# Changing a nanobody against a glutaredoxin

The target is a glutaredoxin from a Spirochaetales bacterium, a member of a family of small redox proteins. The site spans a strand (residues 83 to 86), loops (70 to 73 and 87 to 89) and helical positions 29, 91, 92, 95 and 96.

Target sequence: MFEQVEFTAVPGTKTEHDIAILALSTCGFCKRGMEFLQAQHFAYRFIYLDLIPPELKQKVKEEFKAKFQSSLSYPALVLDRQKMTIGFIKRQWEELLGISTEEIPEVLPSDGTEVD

Starting nanobody: QVKLQESGGGLVQPGESLTLSCAVSVRLDDVNIIGWYRQAPGKQREMVASIYHGGGTEYLDSVKGRFTVSRDNTKNTVKLQMNSLKPEDTAIYYCNAKRFYRGELRNYWGQGTQVTVSS

Modelled complex:
């Protein structure tokens, strides 16, 4: 998947997962997402799709849609070539990457649910 | 989990405008994609307009330039402004949210609101 393009590798001590970031070089949420990964010490790889030939960008978009049944939007995190999420939403990235445990049952008070 | 409630549908004449609204039970900051689909009798449900978390939008070609999707993150509402309505826009309009939960993209649908454009 995405084998026709070259990713940039970023080292980290957490190497359990293949973390691929599909990004744009001018995207603020993409920067925030990669800063999050770096702060959490994950190894990951990324590509700026706005900096590659348009025909290759189009192939990546088509492969993403074929695999995940969703249009590509930025940033996209692709985990182990099997799972994905779109947009940098910190809590969703934490869940996908296994940072949060089931034993954190604390309800988020801002949505009106009761706090334990 | 995610509840969606549409409003603003009705019967209008060709060329008129209508605004649909969708109340969302969760913070829009936590929703990956939100927008509007429609289904006419005997046809498949089709995407009309979507907003991605980062603010990007996508439109069905036949409504581009006539319809505008917008969101208000403080009110947890999404609106579809429909201008220059045509008989072919007649359909049930559904609010749709896509949110990742437990590593999967989940779809949530409203009950729908009828839009009828008669001549």
């Amino acid at each position: 998947m995405f084998e026709q393009v070259e990713f940039t590798a970023v080292p980290g001590t957490k190497t359990e997962h293949d973390i691929a970031i599909l990004a744009l070089s001018t995207c603020g949420f993409c920067k925030r997402g990669m800063e999050f990964l770096q702060a959490q010490h994950f190894a990951y790889r990324f590509i700026y799709l706005d900096l590659i030939p348009p025909e290759l960008k189009q192939k990546v978009k088509e492969e993403f849609k074929a695999k995940f049944q969703s249009s590509l939007s930025y940033p996209a995190l692709v985990l182990d070539r099997q799972k994905m999420t779109i947009g940098f939403i910190k809590r969703q990235w934490e869940e996908l990457l296994g940072i949060s445990t089931e034993e954190i049952p604390e309800v988020l008070p801002s949505d009106g649910t009761e706090v334990d | 989990q995610v509840k969606l409630q549409e409003s603003g549908g009705g019967l209008v004449q060709p060329g008129e405008s209508l605004t649909l609204s969708c109340a969302v039970s969760v913070r829009l900051d936590d929703v990956n994609i939100i927008g509007w689909y429609r289904q006419a009798p005997g046809k498949q449900r089709e995407m009309v307009a979507s907003i991605y978390h980062g603010g990007g939008t996508e439109y069905l070609d036949s409504v581009k330039g006539r319809f505008t999707v917008s969101r208000d993150n403080t009110k947890n509402t999404v609106k579809l402004q429909m201008n220059s309505l045509k008989p072919e826009d007649t359909a049930i309009y559904y609010c749709n949210a896509k949110r990742f939960y437990r590593g999967e993209l989940r779809n949530y649908w409203g009950q729908g609101t009828q839009v009828t454009v008669s001549s």

Every structure and every effect on binding here is computed, not measured. Numbering runs sequentially along each chain, without an antibody scheme. All changes are in the nanobody, and each variant is compared with the best design so far, initially the starting sequence.

## R102K

Would R102K in CDR3 give a better binder?

Prediction: No, an equivalent one. Position 102 hydrogen-bonds to target E95 through its backbone, which lysine supplies just as arginine does. R102 stays.

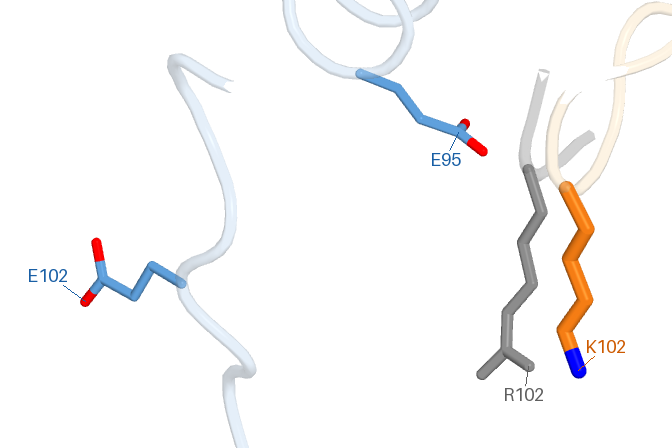
R102K beside target E95 and E102, with the old side chain gray, the new one orange and target residues blue. Each close-up shows one of several predicted models, with close polar atoms joined by dashes; the description keeps to bonds found in a majority of the models.

## N32R + Y52F + R102Y

Is there reason to worry about N32R + Y52F + R102Y, one in each CDR?

Prediction: Yes, binding worsens greatly, and no reliable pose emerges. Beforehand, N32 hydrogen-bonds to target T85, Q92 and the I86 backbone, Y52 rests on target S73, and R102 bonds to target E95. Arginine may be too long to replace N32, but the changes cannot be separated.

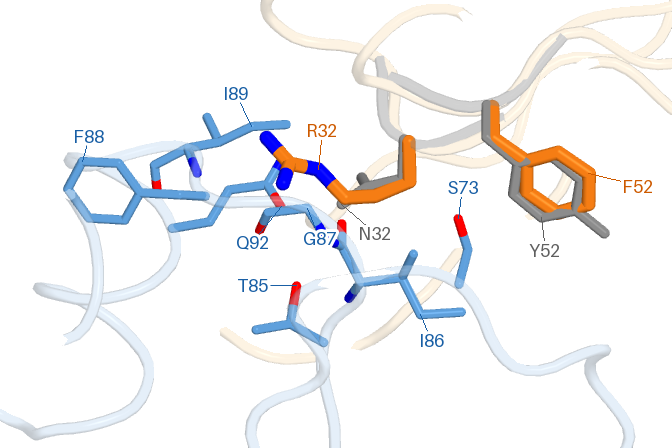
Y52F and N32R laid onto the earlier pose, near target S73, T85, I86 and Q92.

## E58M

Would E58M in CDR2 hold the target more firmly?

Prediction: No, less firmly. Glutamate only grazes target S71, whereas methionine packs against it. The added contact does not help, perhaps because a serine hydroxyl prefers a polar partner.

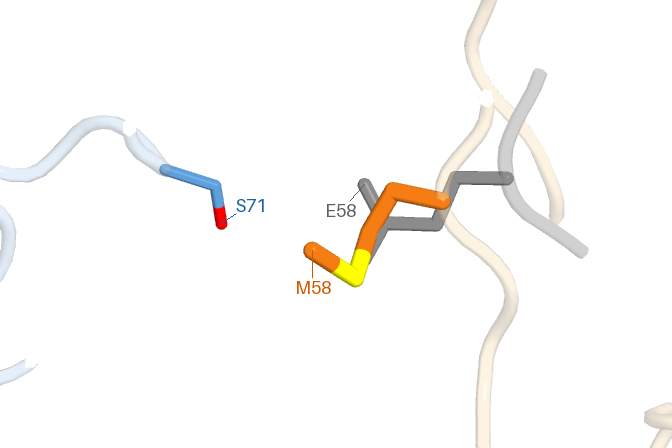
E58M beside target S71.

## R27I + F100L + Y101H

Does R27I + F100L + Y101H make a better binder?

Prediction: Yes, a better one, and it becomes the best design so far. In CDR1, R27 brushes target S110, while isoleucine has no lasting contact. In CDR3, F100 packs against target T85 and Q92, and leucine keeps the Q92 contact. Either residue at 101 only skims target E95. Nanobody R99 also comes near the like-charged target R91. These contacts do not explain the gain.

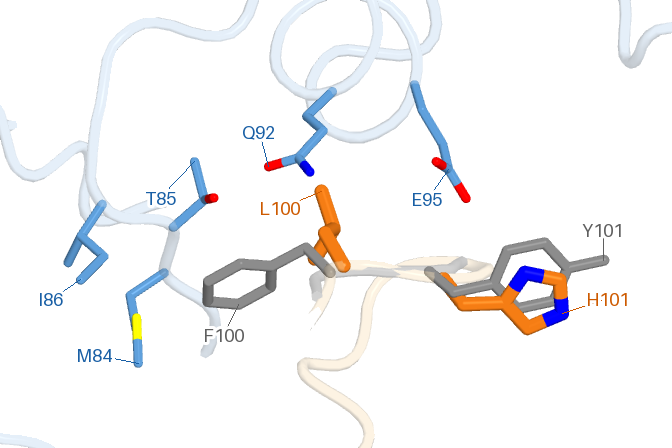
F100L and Y101H near target T85, Q92 and E95.

## L105I

Might L105I in CDR3 damage binding?

Prediction: No, it seems to leave binding alone. The pose shifts, but isoleucine, an equally large hydrophobic residue, still packs against target M84. L105 stays.

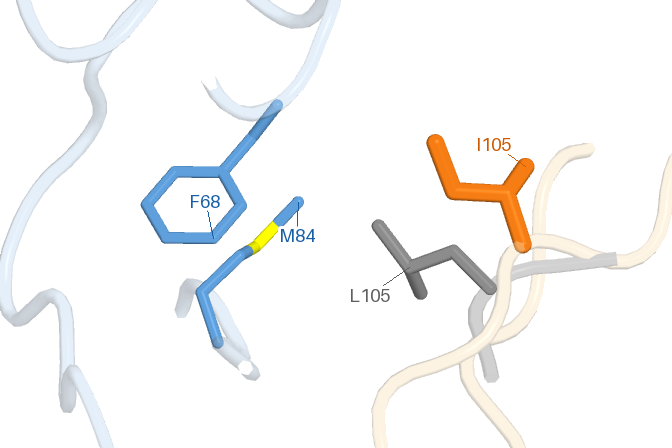
L105I near target F68 and M84.

## H53L

Would H53L in CDR2 tighten the grip?

Prediction: No, it loosens it greatly. Histidine lies against target F29 and I89, while leucine keeps only I89. Hydrogen bonds from nanobody D30 to target Q92 and from N32 to target T85 also vanish, although L100 gains contact with target M84. The flat ring may help seat the neighboring CDR1.

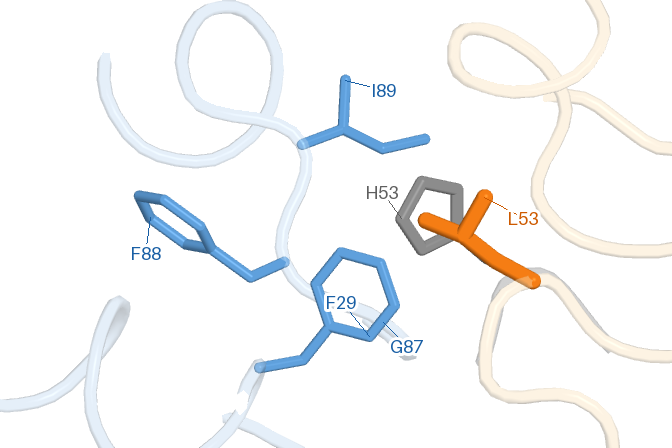
H53L near target F29, G87, F88 and I89.

## N32H + H53W + R99Q

Would N32H + H53W + R99Q improve the binder?

Prediction: No, it is far worse, with no dependable pose. R99Q removes a positive charge near target R91, but larger rings replace both the hydrogen-bonding N32 and the H53 that rests on target F29 and I89. Crowding is a plausible cause.

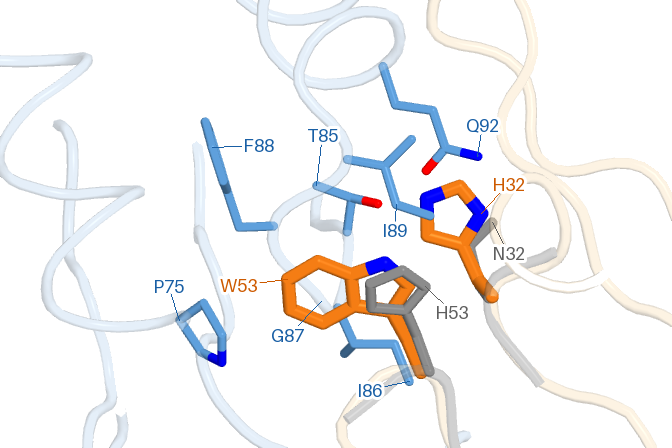
H53W and N32H laid onto the earlier pose, near target T85, I86, I89 and Q92.

## D30Q

Is D30Q in CDR1 a risk to binding?

Prediction: No, binding is about the same. Glutamine loses aspartate's salt bridge with target R91 but keeps the backbone hydrogen bond to target Q92. Nanobody R99 no longer sits close to R91, so reduced repulsion may offset the loss.

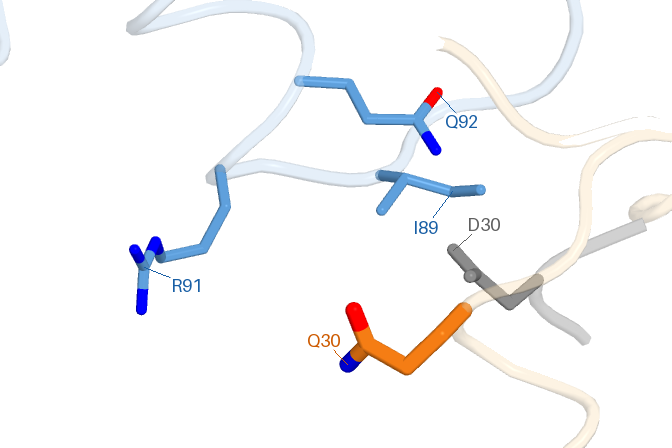
D30Q near target I89, R91 and Q92.

## D30T

Would D30T hold on more firmly?

Prediction: No, about as firmly as before. Again the salt bridge goes, the backbone bond survives, and nanobody R99 parts from target R91. The side chain at 30 appears adaptable, and D30 stays.

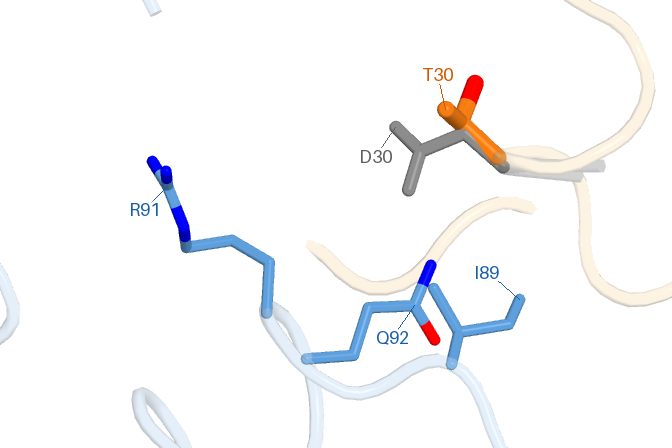
D30T near target I89, R91 and Q92.

## I27R + H53Y + R99A

Does I27R + H53Y + R99A give a better binder?

Prediction: No, a far worse one. Alanine removes the positive charge at 99, but R27 brings another close to target R91. Tyrosine at 53 touches target F88 as well as F29 and I89. The pose shifts, with nanobody L105 reaching target I86 and R102 losing its bond to target E95. Repulsion or the larger ring could be responsible.

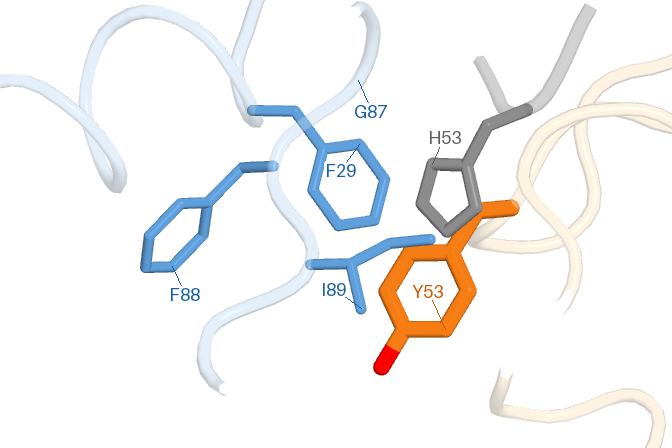
H53Y near target F29, F88 and I89.

## H101Y

Could H101Y in CDR3 harm binding?

Prediction: No, it should enhance it, and this becomes the best design so far. Histidine grazes target E95 and tyrosine has no persistent target contact, so the contacts offer no explanation. Since this restores the starting residue, the earlier gain probably comes from R27I, F100L or both.

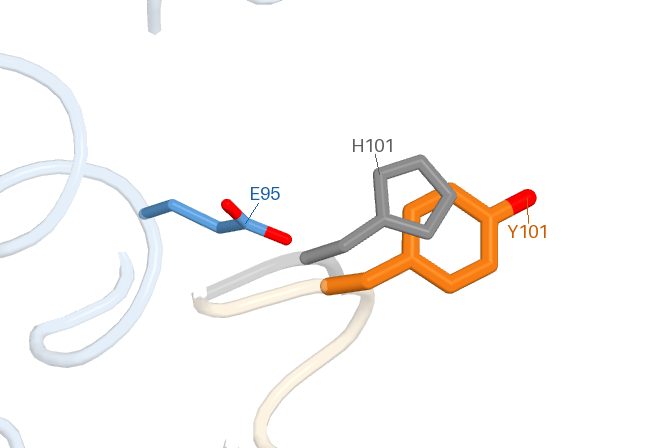
H101Y beside target E95.

## D29F + N32Y + R99Q

Would D29F + N32Y + R99Q strengthen the hold?

Prediction: No, it weakens it greatly, and no convincing pose remains. Nanobody D29 and R99 only brush target I89 and Q92, respectively. N32 is far more engaged, so replacing its small amide with a bulky ring is the likeliest cause, though it is not isolated.

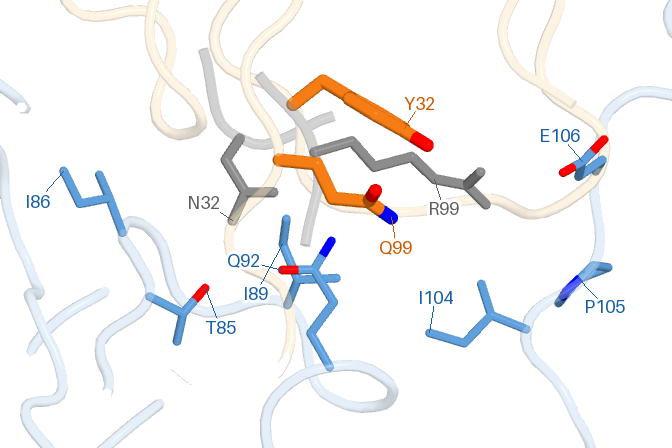
N32Y and R99Q laid onto the earlier pose, near target T85, I86, I89 and Q92.

## L105V

Would L105V make a better binder?

Prediction: No, a far worse one. Valine, a carbon smaller than leucine or isoleucine, loses target M84, apparently for lack of reach. Nanobody L100 moves from target Q92 to M84, and N32 loses its bond to target T85. New packing by nanobody I33 and Y52 on target I86 does not compensate.

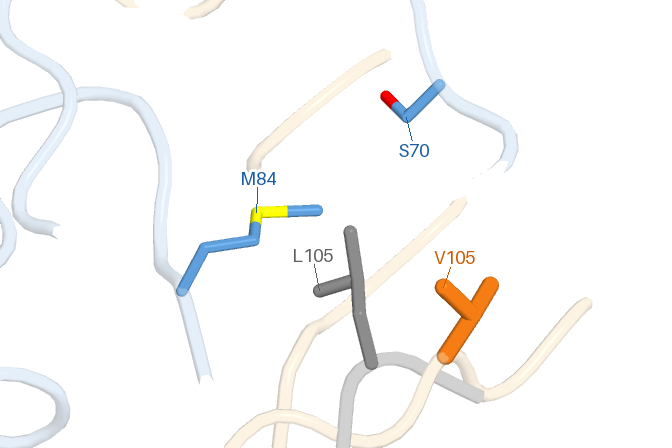
L105V near target S70 and M84.

## N32S + G54L + L105I

Is N32S + G54L + L105I cause for concern?

Prediction: Yes, binding worsens sharply, with no trustworthy pose. L105I is tolerated alone in an earlier design, which points toward the others. Serine may be too short for the hydrogen bonds of N32, and leucine may crowd the spot where G54 in CDR2 skims target F29.

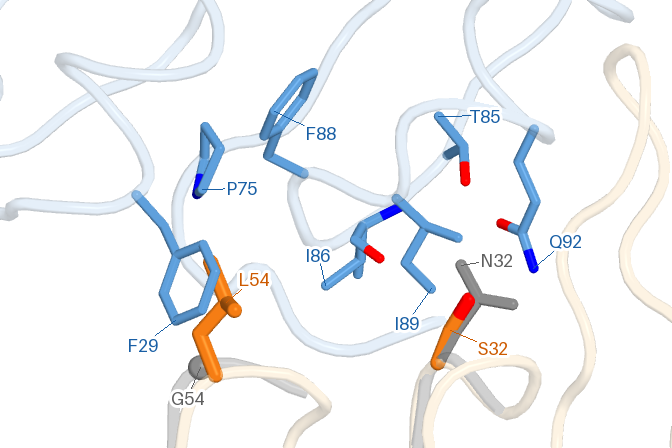
N32S and G54L laid onto the earlier pose, near target F29, T85, I86 and Q92.

## Y52F

Would Y52F in CDR2 hold the target more firmly?

Prediction: Yes, more firmly, making this the best design so far. Tyrosine packs against target S73, and phenylalanine against both S71 and S73. Dropping the hydroxyl may let the ring settle closer. The earlier loss with N32R + Y52F + R102Y therefore probably stems from the other changes.

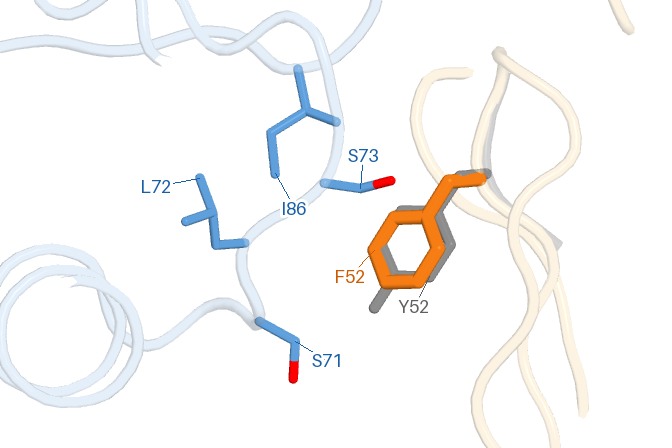
Y52F near target S71, L72, S73 and I86.

## E58S

Does E58S give a better binder?

Prediction: No, a worse one. E58 now hydrogen-bonds to target S71, and the shorter serine loses contact. Together with E58M, this suggests that the position needs both length and polarity.

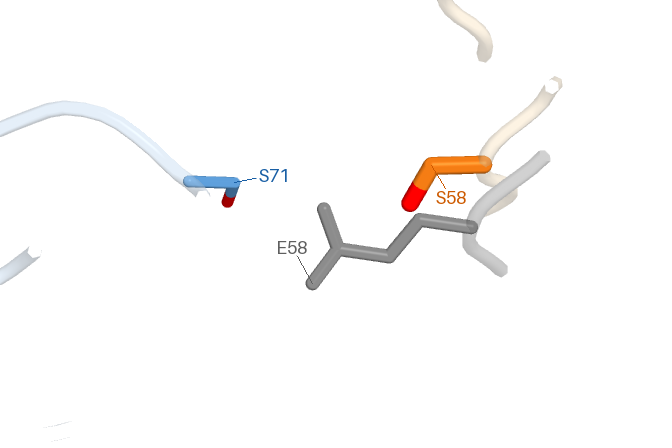
E58S beside target S71.

## The final design

The best design overall carries R27I + Y52F + F100L. It is predicted to bind far better than the start, with a confidently modelled interface.

Final sequence: QVKLQESGGGLVQPGESLTLSCAVSVILDDVNIIGWYRQAPGKQREMVASIFHGGGTEYLDSVKGRFTVSRDNTKNTVKLQMNSLKPEDTAIYYCNAKRLYRGELRNYWGQGTQVTVSS

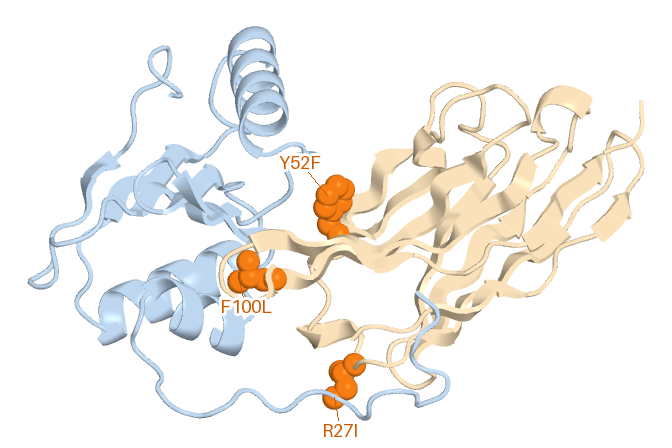
The final complex, with the target pale blue, the nanobody pale orange and side chains that differ from the start as orange spheres.

## What this target wants

The predictions favor a small amide at nanobody position 32, bonding to target T85, Q92 and the I86 backbone. Every variant replacing N32 loses its pose, although each also carries other changes. In CDR2 they favor histidine at 53 against target F29, G87 and I89, phenylalanine at 52 against target S71 and S73, and glutamate at 58 bonding to target S71.

In CDR3 they favor leucine or isoleucine at 105 against target M84, and tyrosine over histidine at 101. L100, packed against target T85, Q92 and L96, is favored together with I27. Nanobody positions 30 and 102 hydrogen-bond through their backbones and tolerate the single changes tried.

The predictions argue against leucine at 53, valine at 105, and methionine or serine at 58. Less certainly, they disfavor larger side chains at 32, 53 and 54, and arginine at 27, where it can approach target R91.